Nanobody design against a Haloarcula halobacterial output domain-containing protein

Target, a halobacterial output domain-containing protein from Haloarcula: MKRPVDPSTPVHIAVKETIAALEDCHPTQLGSLEMVVDGERLDAVLDAPSEELPMLFQYCGYTVSVDDTGTLCVEN

Starting nanobody, numbered sequentially along the chain: EVQLLESGGGLVQAGDSLRLSCAASGRISSNALVGWFRQAPGKEREFVAAIVWSGDLTYYADSVKGRFTISRDNAKNTVYLQMNSLKPEDTAIYYCAAPTIGGIVSTRREDEYDYWGQGTQVTVSS

Structure prediction before any mutation:
Amino acid sequence: MKRPVDPSTPVHIAVKETIAALEDCHPTQLGSLEMVVDGERLDAVLDAPSEELPMLFQYCGYTVSVDDTGTLCVEN
Amino acid sequence: EVQLLESGGGLVQAGDSLRLSCAASGRISSNALVGWFRQAPGKEREFVAAIVWSGDLTYYADSVKGRFTISRDNAKNTVYLQMNSLKPEDTAIYYCAAPTIGGIVSTRREDEYDYWGQGTQVTVSS
Repeated sequence: MKRPVDPSTPVHIAVKETIAALEDCHPTQLGSLEMVVDGERLDAVLDAPSEELPMLFQYCGYTVSVDDTGTLCVEN
Repeated sequence: EVQLLESGGGLVQAGDSLRLSCAASGRISSNALVGWFRQAPGKEREFVAAIVWSGDLTYYADSVKGRFTISRDNAKNTVYLQMNSLKPEDTAIYYCAAPTIGGIVSTRREDEYDYWGQGTQVTVSS
């Protein structure tokens, strides 16, 4: 599943909303994203140099990536 | 622990194709990342391509996009790099690598990768 991230939306929020929709639940029902990834690094991803992108992590059984076009990709 | 072994390198002419293999031994998580890097003489090692072990997510350096294809065969515990339309500037030692996934990983940065193969030489003559 791929979606663009609005530059005005923190990436960590976009991640939780996307996975909550895939799980058909509220974002508050998901495990803590801060236990998995550094939220500041994740939220700065859209400003990162291209050599640092894409960034990838595992969360809630999904593989999540954010690329240099601001696209969030979520697979399981 | 993961051990990685590259093979398939050789001497070819510009325009030729070559397929590299990265055989993994040990336990690989289904969500692991495997990458290819290369180092030309006198240059820093650079990112080439990466694939998520159990998914369809692939990533490519701009210099190889459209010419190289990364793939996997999980039954053989092997990742492949198909290199088409080879150029002399592709001459390098090619390494496969894998990070220890825990937190967020920058897929293109070599310092995010903890396990490395010994390398296989690719030489492209003009």

All structures described here, and all gains, losses and ties in binding, were computed rather than measured.

Trial 1 made D56N in the binder's CDR2 and G103I in CDR3, and the prediction was a loss of affinity against the starting design, the first baseline. D56 had only grazed target E75, while G103 lay lightly against target V36, L56 and F57. The variant could not be placed reliably. A branched side chain may not have fitted where glycine sat, but the two mutations were not tested separately.

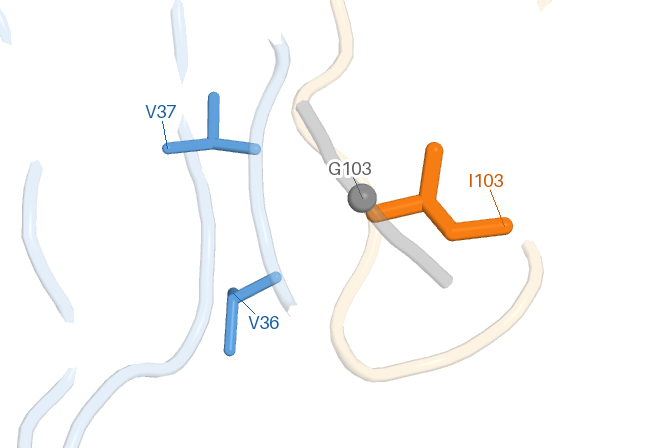
G103I near target V36 and V37, with the old side chain gray, the new one orange and target residues blue. Throughout, dashed lines are the polar contacts of just the one model drawn; the text follows the consensus of the predictions, so the two can differ.

Once I104G and T107Y were made in CDR3 in trial 2, the modelled interaction was weakened, and no dependable pose emerged. I104 had packed against target V37, R41, L42, M55 and F57, a largely hydrophobic patch between helix and strand. T107 had hydrogen-bonded to the backbone of target P54. Glycine presumably left the patch uncovered, and tyrosine may have been too bulky.

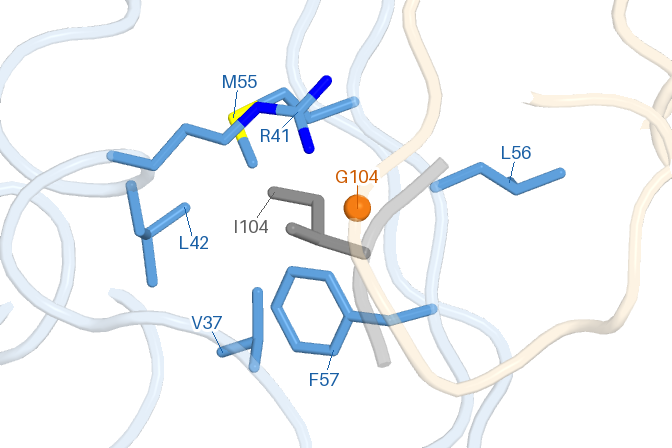
I104G with target V37, R41, L42, M55, L56 and F57.

With V34M and I104L in trial 3, predicted binding went up, and this variant became the baseline. L104 kept its hold on target R41, L42, M55 and F57, but gave up the V37 contact and a backbone hydrogen bond to R41. Binder L33 now packed against target L56. Position 34, in CDR1, made no lasting contact before or after. Leucine's shape may have suited the patch better, or methionine may have helped indirectly.

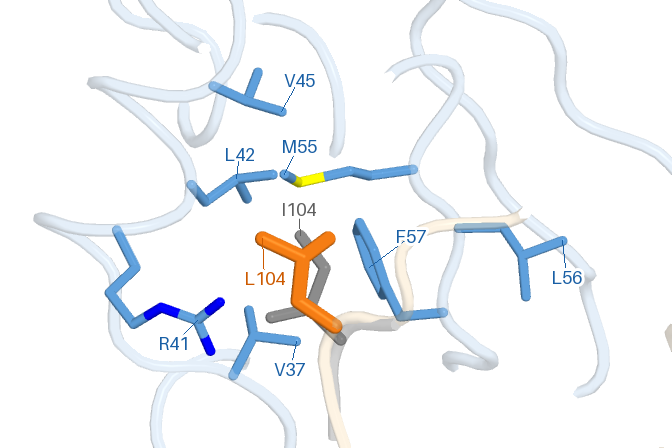
I104L with target V37, R41, L42, V45, M55 and F57.

For trial 4, which put S30T, A32H and L33F into CDR1, the estimate was a large loss of affinity. F33 rested on target L56 as leucine had. H32 still brushed target Q58 but no longer T63, T30 lost a faint contact with Q58, and binder S106 stopped packing against target E52. These small shifts did not readily explain so large a drop.

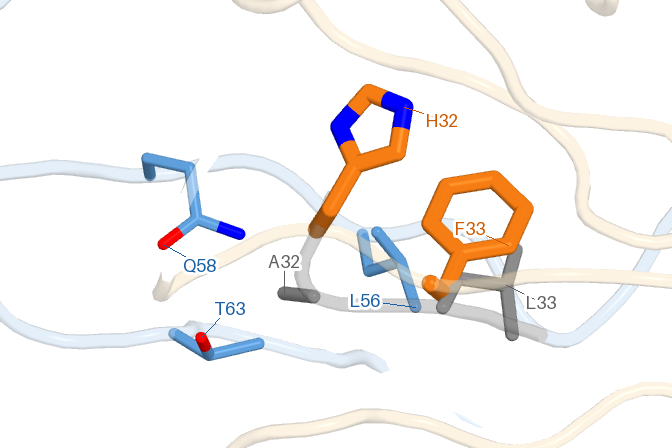
A32H and L33F with target L56, Q58 and T63.

After S30H, Y59K and R108M in trial 5, the computed interaction was about as strong as before, and the baseline was kept. In CDR2, K59 stayed against target P54 and added a salt bridge to D68. M108 still touched target E51 but lacked arginine's hydrogen bond to the L53 backbone, and H30 made no lasting contact. Elsewhere, binder I101 gained target F57, while binder L57 and T107 lost target C73 and L56, respectively. Gains and losses may have cancelled.

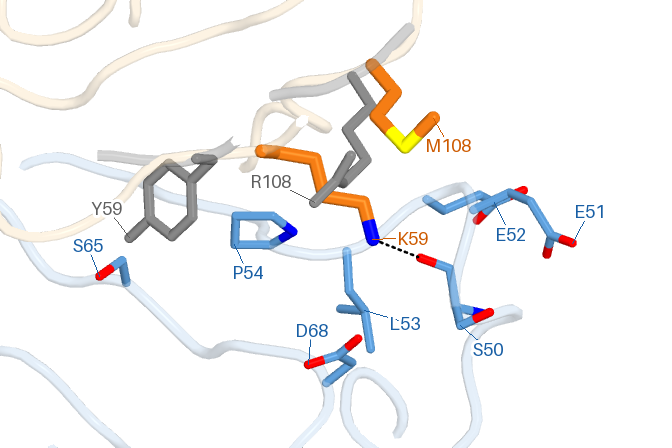
R108M and Y59K with target E51, L53, P54, S65 and D68.

When trial 6 introduced L33E, G103E and T107S, predicted binding fell steeply and no pose could be trusted. Binder L33, G103 and T107 had all touched target L56. Putting carboxylates beside this hydrophobic residue, on an already acidic target, was probably costly. Serine also lacked the methyl group that threonine had offered for packing.

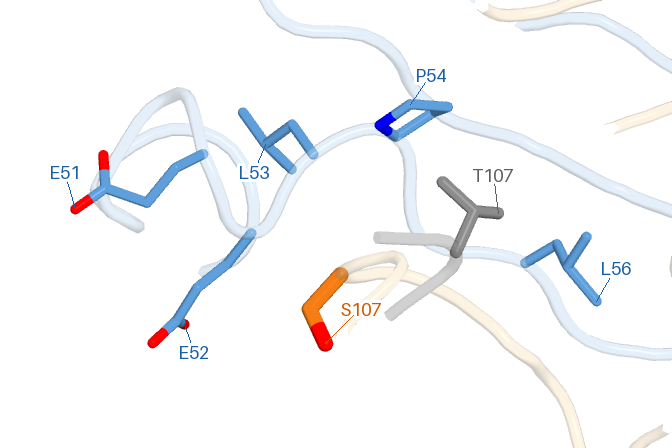
T107S, laid onto the earlier design's pose, with target L53, P54 and L56.

Trial 7 combined S29P, L104N and S106G, and the forecast was much lower affinity, again without a reliable pose. Asparagine put a polar amide where leucine had covered the hydrophobic patch. Glycine removed the hydroxyl with which S106 had bonded to the backbone of target E52. Either could have accounted for the loss, as could proline's effect on CDR1, although S29 had made no lasting contact.

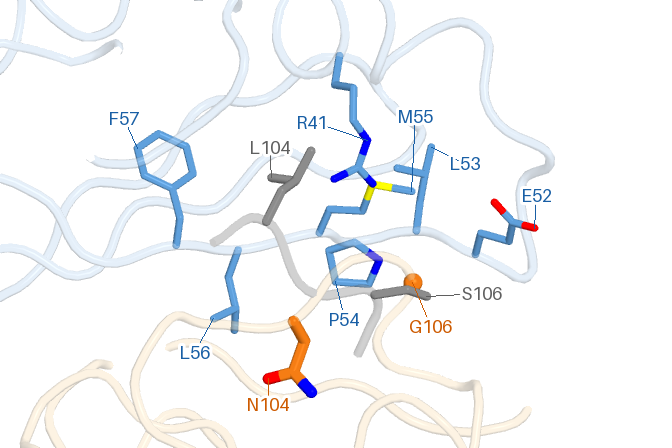
L104N and S106G, laid onto the earlier design's pose, with target R41, E52, M55 and F57.

Once L33N, Y59L and T107M were made in trial 8, the modelled interaction was badly undermined, and the binder's position became uncertain. In the baseline, binder L33 had packed on target L56, Y59 on target P54, and T107 on both. A polar residue, the loss of a ring and a longer side chain may together have spoiled the fit along this stretch.

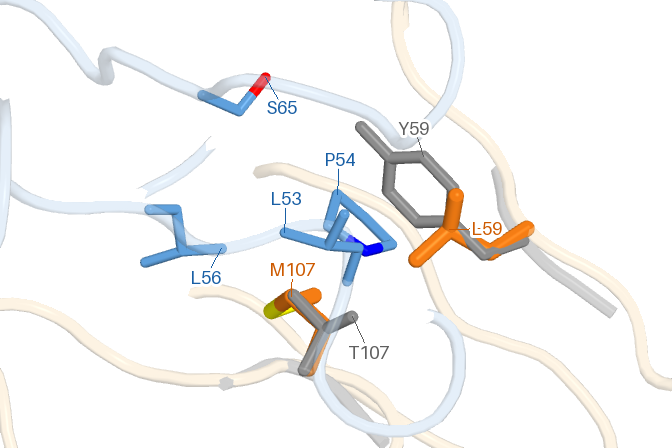
T107M and Y59L with target L53, P54, L56 and S65.

With S106L alone in trial 9, predicted binding went down. Leucine still packed against target E52 and M55, but its side chain could not hydrogen-bond to the E52 backbone. Binder N31 gained packing and hydrogen bonds with target Q58, yet the variant still fell short, which suggested that the serine hydroxyl was worth more here than extra hydrophobic bulk.

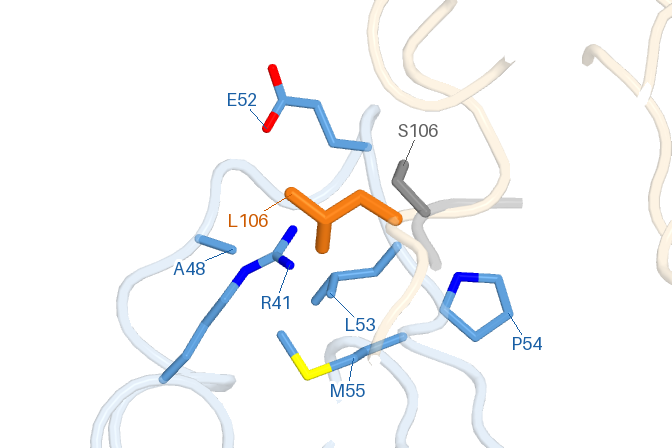
S106L with target R41, E52, L53, P54 and M55.

For T107V, the only mutation in trial 10, the estimate was a gain in affinity, and it entered the baseline. Valine kept the backbone-to-backbone hydrogen bond with target P54 and the packing on P54 and L56. Threonine's side-chain hydrogen bond disappeared, as did packing between binder S106 and target E52. Since valine is nearly threonine's shape, the site apparently preferred a methyl to a hydroxyl between these nonpolar neighbours.

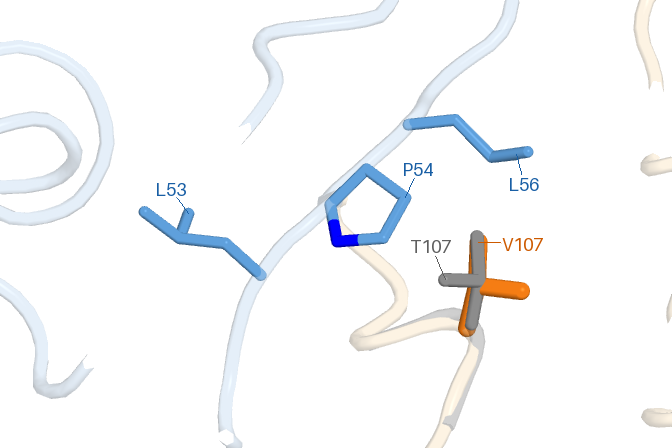
T107V with target L53, P54 and L56.

After S54N in CDR2 and R108W in CDR3 in trial 11, the computed interaction was far weaker. N54 only skimmed target T63 and N76, as serine had, and binder G103 gained a backbone hydrogen bond with target V36. W108 packed on target P54 but lost the hydrogen bond to the L53 backbone. Methionine had also lost that bond in trial 5 with no net penalty, so tryptophan's bulk or the asparagine may have mattered more.

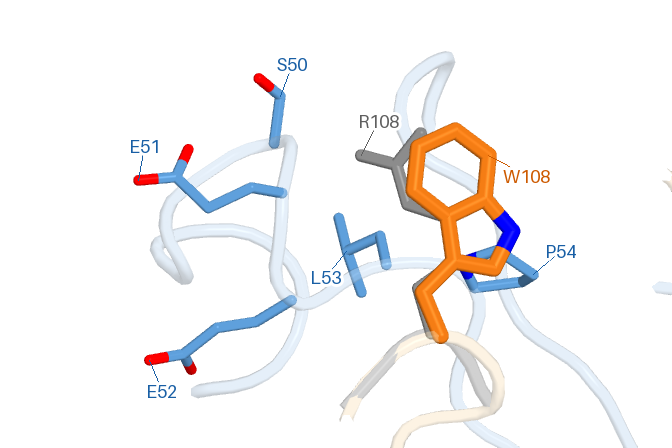
R108W with target E51, E52, L53 and P54.

When trial 12 made V105T in CDR3, predicted binding stayed put, and valine was retained. Both residues formed the same backbone-to-backbone hydrogen bond with target L56. That bond needed no particular side chain, which probably explained why a polar residue of similar size was tolerated.

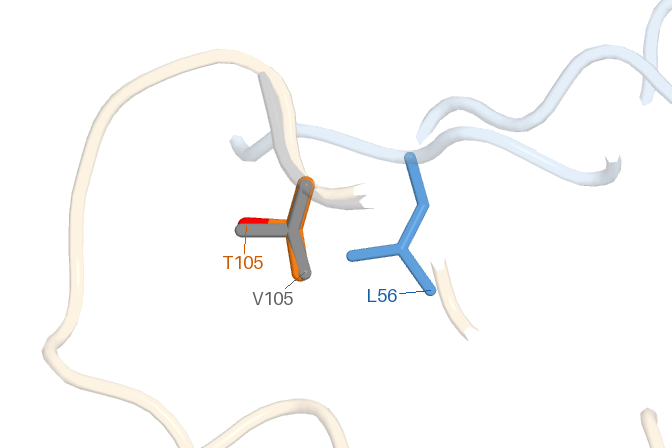
V105T with target L56.

Trial 13 brought G55T, V105I and R109L, and the prediction was higher affinity, so all three joined the baseline. In CDR2, T55 packed against target E75 and N76, where glycine had hardly reached E75. I105 kept the backbone bond to target L56 and added packing against it. L109 traded a salt bridge with target E52 for packing, and binder S106 regained its own packing there. Broader contact seemed to outweigh the lost charge pair, though no mutation was isolated.

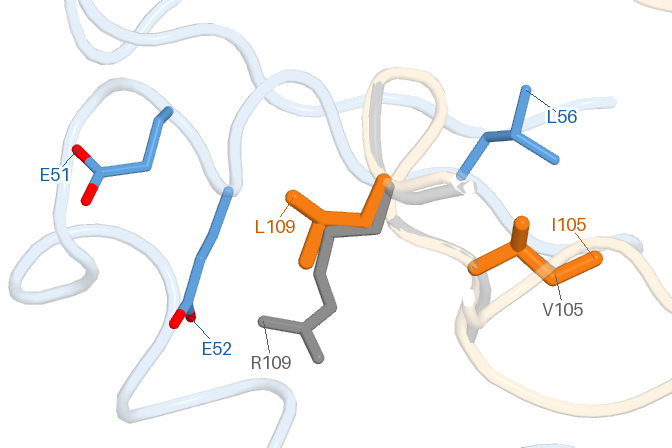
V105I and R109L with target E51, E52 and L56.

Once L104F was made in trial 14, the modelled interaction was weakened. Phenylalanine kept all of leucine's contacts, reached target V45 as well and formed a backbone hydrogen bond to R41. The contacts therefore did not explain the decline. The rigid ring may simply have fitted the space between helix and strand less comfortably.

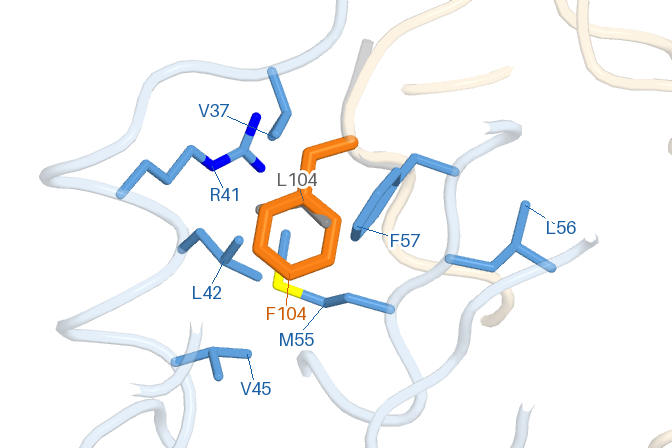
L104F with target V37, R41, L42, V45, M55 and F57.

With L57M, P99V and D111S in trial 15, predicted binding rose, and the baseline took all three. In CDR2, the longer M57 added target C73 to the contacts with T63 and E75. Binder Y59 gained a hydrogen bond to target S65, and binder I101 packed on target L56 and F57. Binder N31 lost a backbone bond to target Q58, and L109 left target E52. Positions 99 and 111 made no lasting contact, so any benefit from them was probably indirect, perhaps through CDR3's shape or reduced negative charge.

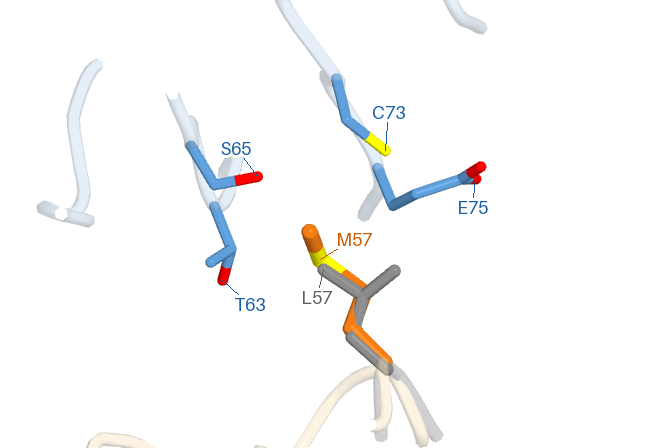
L57M with target T63, S65, C73 and E75.

For Y59N, I101S and L104N in trial 16, the estimate was a large loss of affinity. N59 kept target P54 but lost L56 and the hydrogen bond to S65. S101 gave up isoleucine's packing on target L56, F57 and Q58. N104 hydrogen-bonded to target D38 and R41 but no longer covered L42, M55 or F57. The new polar bonds apparently could not replace so much hydrophobic contact.

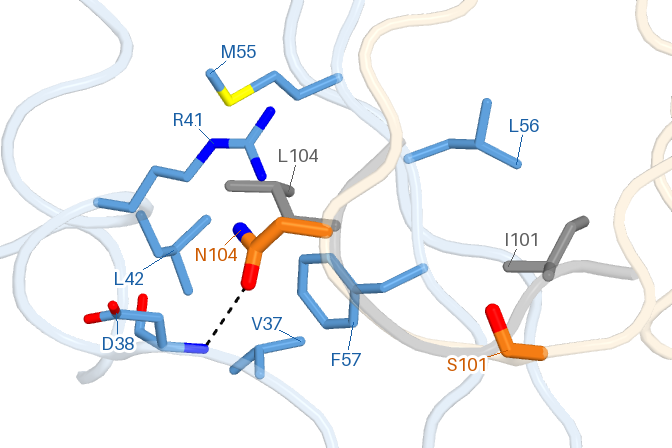
L104N and I101S with target D38, R41, L42, M55, L56 and F57.

After V52L, T55S and L104I in trial 17, the computed interaction was weaker. Binder L52 packed on target T63 as valine had, but S55 lost threonine's contacts with target E75 and N76. I104 regained the backbone bond to target R41 while losing L42. Binder Y59 lost its bond to target S65, although N31 gained one to target Q58. The result agreed with trial 3 in pointing to leucine at 104, but neither trial isolated that choice.

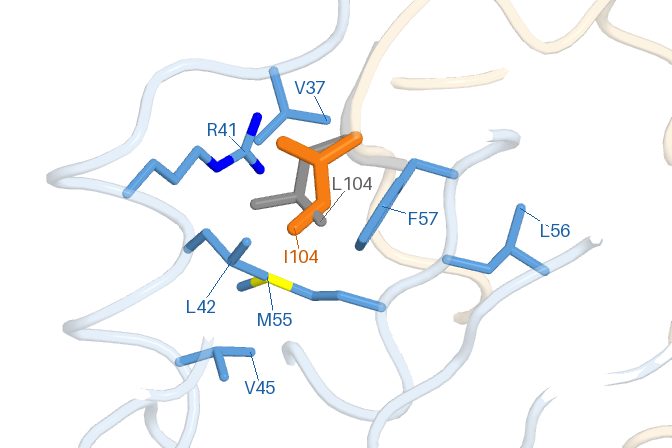
L104I with target V37, R41, L42, V45, M55 and F57.

The best design overall was the one from trial 15, carrying V34M, G55T, L57M, P99V, I104L, V105I, T107V, R109L and D111S. It had a confidently modelled interface and was predicted to bind far better than the starting nanobody.

Final design: EVQLLESGGGLVQAGDSLRLSCAASGRISSNALMGWFRQAPGKEREFVAAIVWSTDMTYYADSVKGRFTISRDNAKNTVYLQMNSLKPEDTAIYYCAAVTIGGLISVRLESEYDYWGQGTQVTVSS

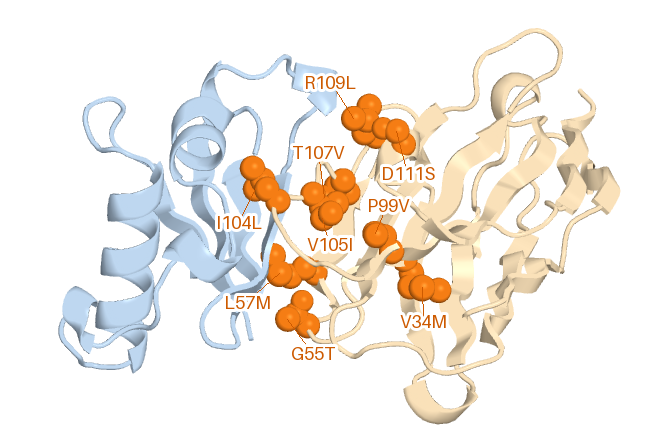
The final complex, with the target pale blue, the binder pale orange and side chains that differ from the start as orange spheres.

The predictions favored a CDR3 that paired its backbone with target P54 and L56, through binder positions 107 and 105, and covered the neighbouring surface with aliphatic side chains. They favored leucine at binder 104, against target R41, L42, M55 and F57, and valine at 107, against target P54 and L56. Serine was preferred at 106 for its bond to the target E52 backbone. Position 105 was more tolerant, and the best design had isoleucine there and at 101, both packing on target L56. With less certainty, since they were only changed in combination, the predictions supported CDR2 residues T55 and M57 near target E75, and Y59 against target P54 and S65.

The clearest things to avoid were phenylalanine at binder 104 and leucine at 106, each of which lowered predicted affinity alone. Combinations containing glycine or asparagine at 104, polar residues at 33 or 101, a side chain at 103, or tyrosine, methionine or serine at 107 also fared poorly. Overall, the models favored well-fitted hydrophobic packing around the backbone pairing over added bulk or charge.